Q: How can a small helical protein hold on to a patch of bacterial dihydrofolate reductase where nonpolar side chains, from a helix and the neighbouring strands, lie among charged and polar groups? These are the sequences.

Target: MKISLISAVSENGVIGSGPDIPWSVKGEQLLFKALTYNQWLLVGRKTFDSMGVLPNRKYAVVSKNGISSSNENVLVFPSIENALKELSKVTDHVYVSGGGQIYNSLIEKADIIHLSTVHVEVEGDIKFPIMPENFNLVFEQFFMSNINYTYQIWKKG

Starting minibinder: SREARRKLYFEILEEFRDEFVEEAGRKPNEKDIRQYRRFLGPILESMSDDFDPDQFNEVFDSVFRQ

A model of the two together, with the target as the first chain:
């Protein structure tokens, strides 16, 4: 099963996670929508609560205590390990969508990293992990918007 | 399948084209088209192992050159 990370980060490495982020960047949200269309998202409970459910996606939510959901497109797992084991039975590709603990746990196992750097500095405790040395930049594009950002694709070499 | 791939490309590319028009208040010009082709190809390629660049370019032109 291929593992991709998708994240938006500030210039100083702070992770965007729904309403807890003091920026709103036009176009960056559209990158997320395109990349995750008809895909499985692996996400922590707090990030899931803030991002909500978009149509044409399936969610694997990691929660130690569980959550109640009647949505057939939302599955809940007690751990990252359990989620990956069960997902490998139903998909060849998963998009890790945060938050910080899940990124930290999975970045060394990732095959692809989609990283948007939003060109502002913000205060925040949660940072995106340091890019592993075995990842190579394969695509980069700067976007002018209400806040400028740079989209990158990194692939494990 | 070829039909499923075409539908996926159309749906994504149409969203980007519509967002551009909404934000810019104009149709994309040749510079905009080159920029969008450049980054949307890699995005769609990353999503699956069966990326078809010829089909992508065909659908891209049908959406962005209206």
């Amino acid at each position: 099963m291929k593992i991709s990370l998708i994240s938006a980060v500030s210039e100083n490495g702070v992770i965007g996670s729904g309403p807890d982020i003091p920026w709103s960047v036009k176009g960056e949200q559209l990158l997320f929508k395109a990349l995750t269309y008809n895909q499985w998202l692996l996400v922590g409970r707090k990030t899931f609560d803030s991002m909500g459910v978009l149509p044409n996606r399936k969610y694997a939510v990691v929660s130690k205590n569980g959550i109640s959901s009647s949505n057939e497109n939302v599955l809940v797992f007690p751990s990252i390990e359990n989620a990956l084991k069960e997902l490998s039975k139903v998909t060849d590709h998963v998009y890790v969508s945060g938050g910080g603990q899940i990124y930290n746990s999975l970045i060394e196992k990732a095959d692809i990293i989609h990283l948007s750097t939003v060109h502002v500095e913000v205060e925040g405790d949660i940072k995106f992990p340091i890019m592993p040395e075995n990842f190579n930049l394969v695509f980069e594009q700067f976007f002018m918007s209400n806040i400028n950002y740079t989209y990158q694709i990194w692939k494990k070499g | 399948s070829r039909e499923a791939r075409r539908k996926l490309y159309f749906e994504i590319l149409e969203e980007f084209r519509d967002e551009f028009v909404e934000e810019a208040g104009r149709k994309p010009n040749e510079k905009d088209i080159r920029q969008y082709r450049r980054f949307l190809g890699p995005i769609l390629e990353s999503m699956s192992d069966d990326f078809d660049p010829d089909q992508f370019n065909e659908v891209f032109d049908s959406v962005f050159r209206q």

A: It has to cover the nonpolar surface while leaving polar groups with partners or access to water. The 66-residue binder lays helix 1 along target L30, A34 and Y37, while helix 2 reaches target L35, F139 and Q141. All structures and outcomes here are computed rather than measured.

Q: With the starting design as the reference, what does P42F do?

A: Binder P42, in helix 2, rests on target F139. Predicted affinity is about the same, so the reference stays. The new ring reaches target I153 too, but the binder shifts and helix 1 trades some contacts for others, which may cancel any benefit.

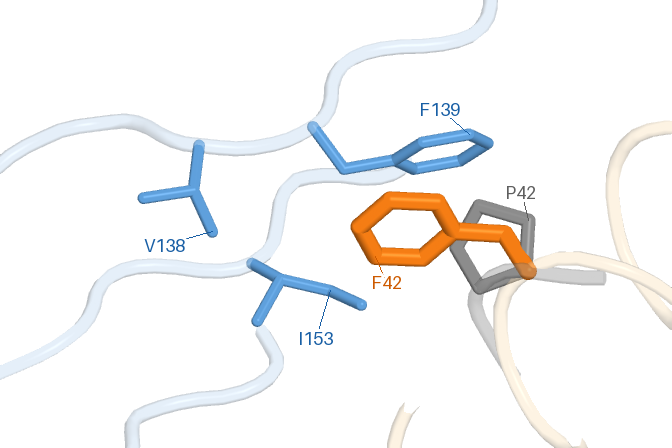
P42F beside target V138, F139 and I153, with the old side chain gray, the new one orange and target residues blue. Here and below, any dashes link polar atoms that lie close in one sampled model; the discussion ignores those that don't recur across predictions.

Q: What about M47I?

A: Binder M47, in helix 2, lies against target A34 and L35, and its backbone hydrogen-bonds to target Q39. The mutant is predicted to bind more weakly. It has no reliable modelled placement, so contacts cannot explain the result.

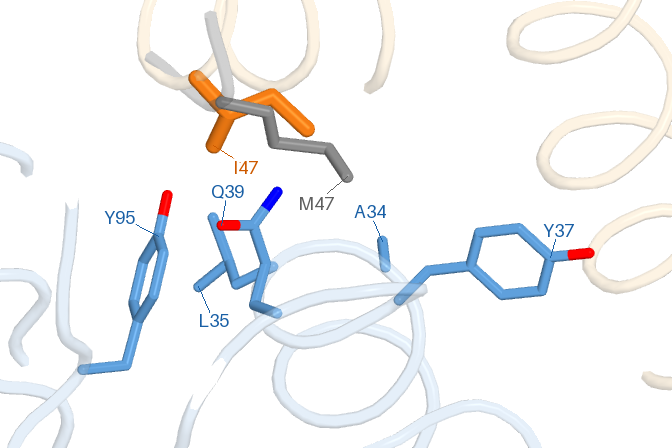
M47I near target A34, L35 and Q39.

Q: And E23S, in helix 1?

A: Binder E23 touches target K26 and forms a salt bridge with it. The prediction is essentially level, and E23 stays. Serine makes no lasting contact, and binder Q35 loses its backbone hydrogen bond to target Q141. The salt bridge seems to contribute little.

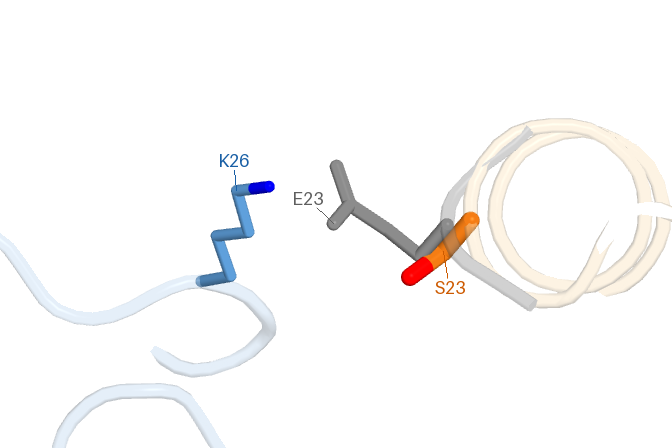
E23S beside target K26.

Q: How does Q35G fare?

A: Binder Q35, in helix 2, hydrogen-bonds to target Q141 through its backbone. Glycine comes out behind in the prediction, with no dependable bound arrangement. It has the same backbone bonding groups, so one possible cause is that its flexibility loosens the helix.

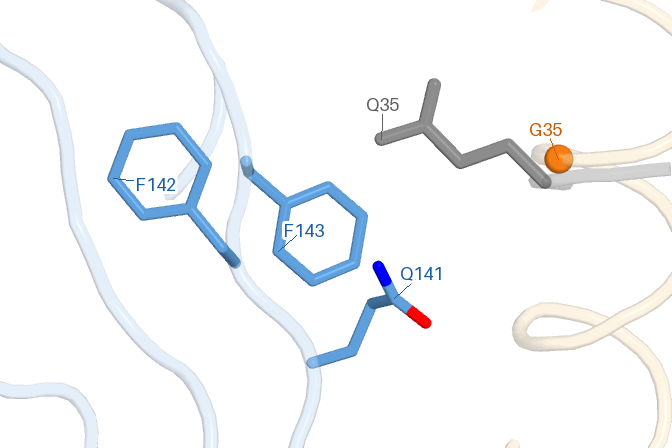
Q35G near target Q141, F142 and F143.

Q: What happens with S46R?

A: Binder S46, in helix 2, only grazes target K2, L35, H93, Y95, I112 and H114. Predicted affinity is lower. The binder's placement becomes uncertain, perhaps because arginine is too long for this space.

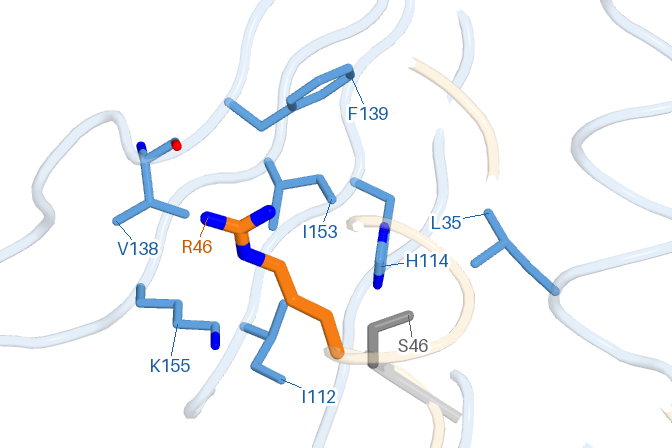
S46R laid onto the earlier design's pose, near target L35, I112, H114 and I153.

Q: And M47R?

A: This replaces the methionine lying against target A34 and L35. The predicted gain is large, and the mutant becomes the reference. Binder R47 hydrogen-bonds to the backbone of target A34, L35 and Y37, lies against target L35 and Q39, and bonds through its own backbone to target H93. Binder I12, E15 and I43 also pick up contacts. Carbonyl oxygens at the end of a helix often lack partners, so arginine probably helps by capping the target helix, which neither methionine nor isoleucine can do.

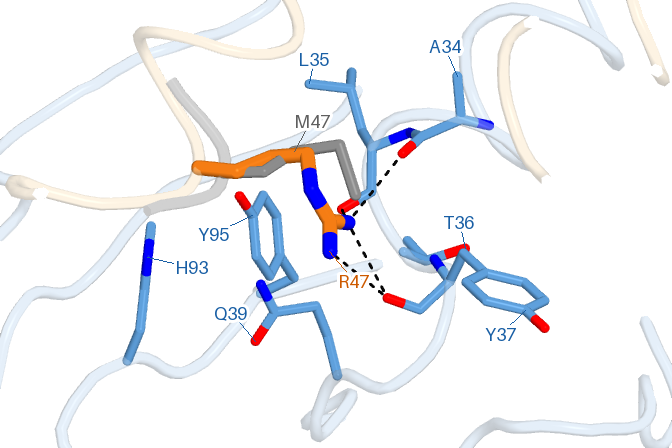
M47R among target A34, L35, Y37, Q39 and H93.

Q: With R47 in place, what does P42W do?

A: The proline still sits on target F139, and replacing it brings a predicted loss. Tryptophan touches target V138, F139 and I153, but binder E11 and I12 stop packing against target Y37, and binder R38 loses its hydrogen bond to target Q141. As with phenylalanine, local bulk appears to cost contacts elsewhere.

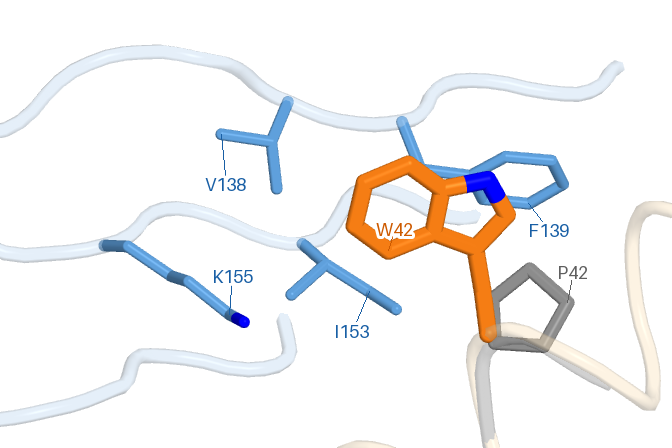
P42W near target V138, F139 and I153.

Q: What about E11N?

A: Binder E11, in helix 1, leans on target Y37 and hydrogen-bonds to it. Predicted affinity hardly moves, and the reference stands. Asparagine keeps both interactions, suggesting that the negative charge is unnecessary.

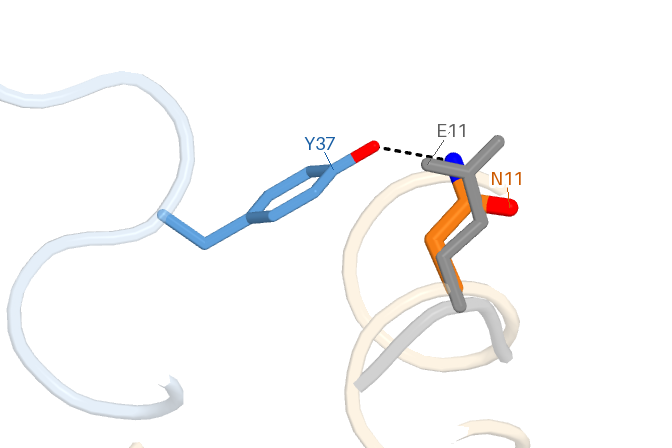
E11N beside target Y37.

Q: How does S46D compare?

A: The serine makes only glancing contact around target I112 and H114. Aspartate comes out far behind in the prediction. It forms a salt bridge with target K155 and helix 1 gains some contacts, but binder R47 loses its bond to the target A34 backbone, and binder R38 its bond to target Q141. Stripping water from a charge near nonpolar residues may cost more than the salt bridge returns.

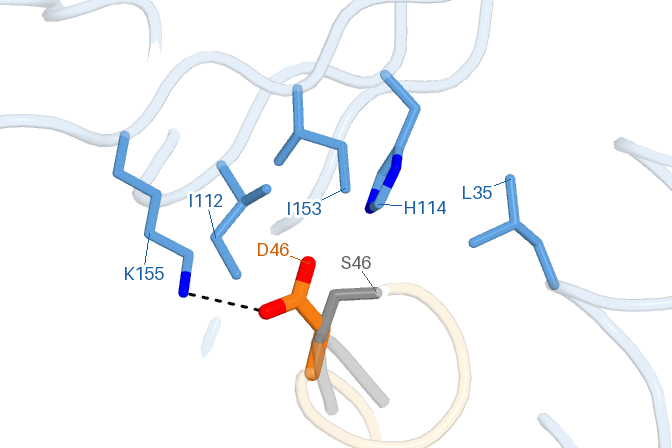
S46D near target L35, I112, H114 and K155.

Q: And R47W?

A: Binder R47 donates hydrogen bonds to the backbone of target A34, L35 and Y37. The mutant is predicted to bind far more weakly, and its position on the target is unresolved. A rigid indole presumably cannot reproduce arginine's spread of hydrogen bonds.

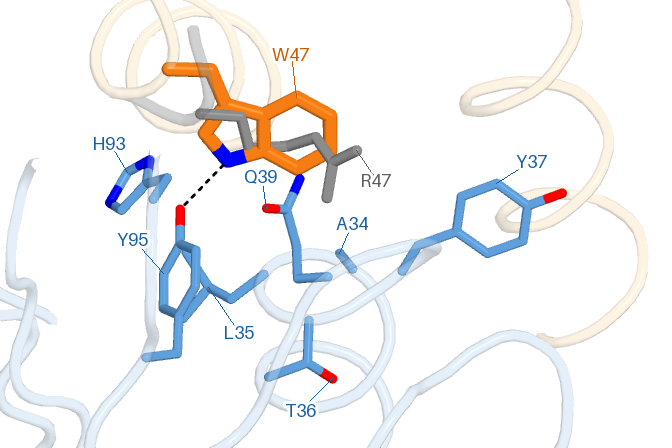
R47W among target A34, L35, Y37 and Q39.

Q: What does E19A do?

A: Binder E19, in helix 1, lies against target L30. Predicted affinity is higher, making M47R+E19A the reference. Alanine merely brushes target L30 and K33, but binder F20 now meets that leucine, while binder E15 leaves it to touch target Y37 and form a salt bridge with target R57. Binder F16 loses contact with target A34, and binder R38 its bond to target Q141. The likely benefit is that a nonpolar ring replaces carboxylates against the leucine.

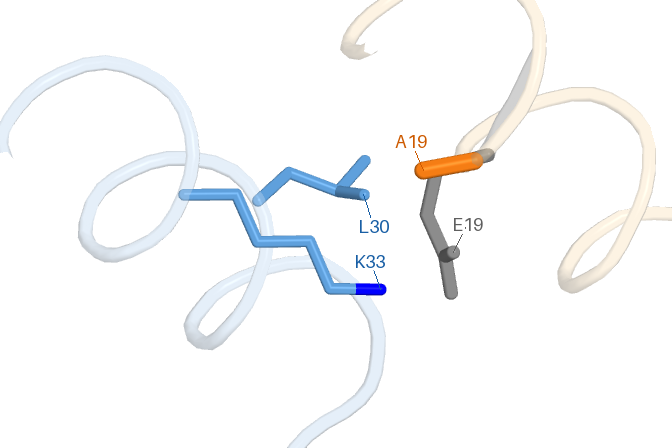
E19A beside target L30 and K33, with the old binder laid onto the new pose.

Q: What about E15F, one helical turn away?

A: Binder E15 now rests on target Y37 and pairs with target R57. The change brings a large predicted loss. Phenylalanine contacts target K33 and Y37, but the salt bridge is gone, and binder L8 and E11 lose their hold on that tyrosine. The ring probably disrupts more than it supplies.

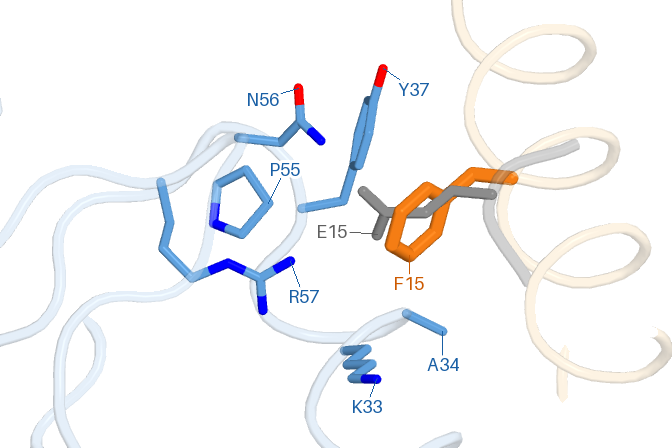
E15F near target K33, Y37 and R57.

Q: How does S46H fare?

A: Binder S46 just skims the target surface around L35, I112 and H114. With histidine, predicted affinity is much lower. The ring presses against target I112 and I153, and at target A34, contact from binder F16 replaces that from binder I12. Those contacts alone do not explain the drop, but together with arginine and aspartate, histidine suggests that larger polar groups fit poorly here.

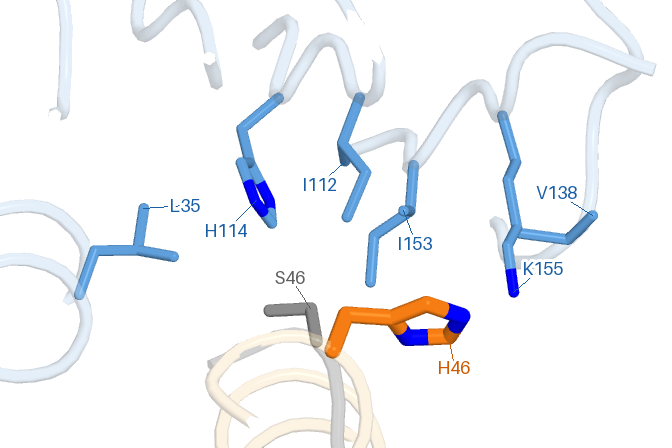
S46H near target I112, H114 and I153.

Q: And Q35N?

A: In this reference, binder Q35 touches target F143 as well as bonding through its backbone to target Q141. Asparagine comes out behind in the prediction. The backbone bond survives but the ring contact does not, so side-chain reach probably matters, which would fit the glycine result too.

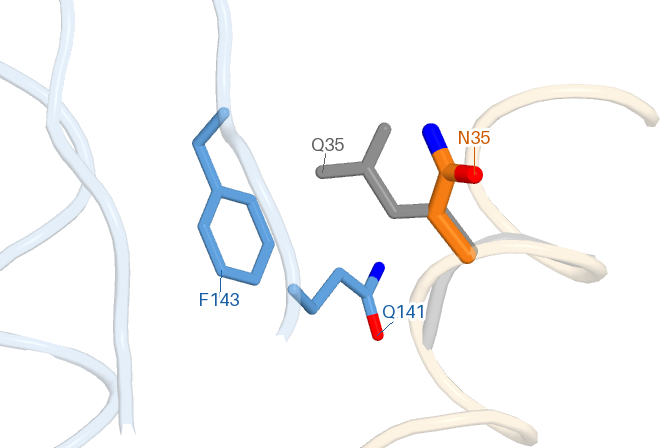
Q35N beside target Q141 and F143.

Q: What happens with I43V?

A: Binder I43, in helix 2, nestles against target A34, L35 and Y151. The prediction is roughly unchanged, and isoleucine stays. Valine reaches the same residues, although binder F39 loses contact with target Q141. Either branched side chain seems adequate.

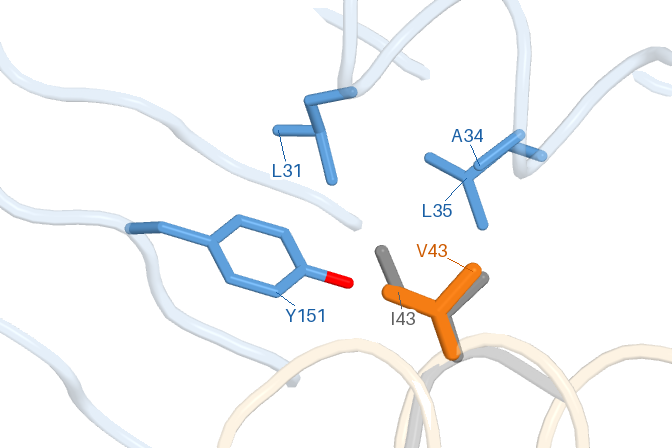
I43V among target L31, A34, L35 and Y151.

Q: What about F39V?

A: Binder F39, in helix 2, contacts target L31, F139, Q141 and F143. The mutant is predicted to bind more tightly and becomes the reference. Valine keeps target L31, F139 and F143 and exchanges Q141 for Y151. Binder Y36 now reaches target F143, and binder R47 firms up its backbone-directed bond to target A34 and its packing against target L35. A smaller side chain may let helix 2 settle better among the target's rings.

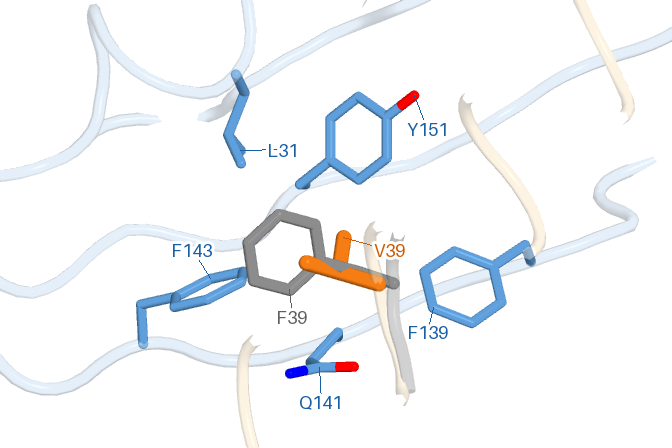
F39V among target L31, F139, Q141, F143 and Y151.

Q: Which design is best overall?

A: M47R+E19A+F39V comes out far ahead of the start in the prediction, with a confidently modelled interface.

Its sequence: SREARRKLYFEILEEFRDAFVEEAGRKPNEKDIRQYRRVLGPILESRSDDFDPDQFNEVFDSVFRQ

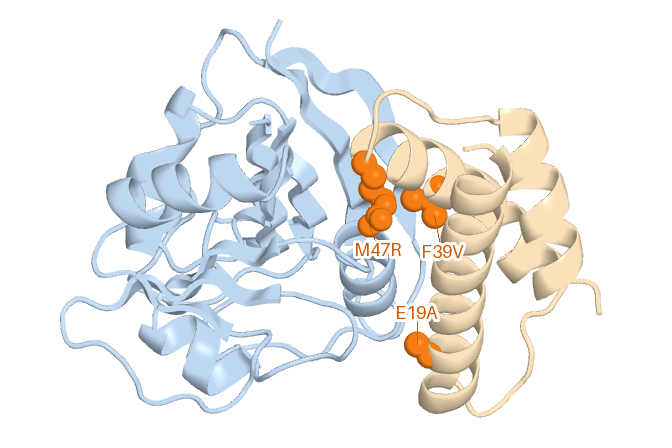
The whole final complex, with the target pale blue, the binder pale orange and the side chains of M47R+E19A+F39V as orange spheres.

Q: So what does this target want from a binder?

A: On helix 2, the predictions favor arginine at binder position 47, giving hydrogen bonds to the backbone of target A34, L35 and Y37. They favor compact nonpolar residues against the patch around target L31 and Y151: valine at binder position 39, and isoleucine or valine at 43. Binder Q35 supplies the reach to target F143.

On helix 1, they favor alanine over glutamate at binder position 19, with binder F16 and F20 covering target L30, and glutamate at 15 to pair with target R57. Binder L8, E11 and I12 gather around target Y37. Asparagine serves about equally at binder position 11, as does serine at 23.

In the binder, the predictions argue against larger polar or charged residues at 46, tryptophan at 42, phenylalanine at 15, shorter residues at 35, and isoleucine or tryptophan at 47. Added bulk can make new local contacts and still lower predicted affinity.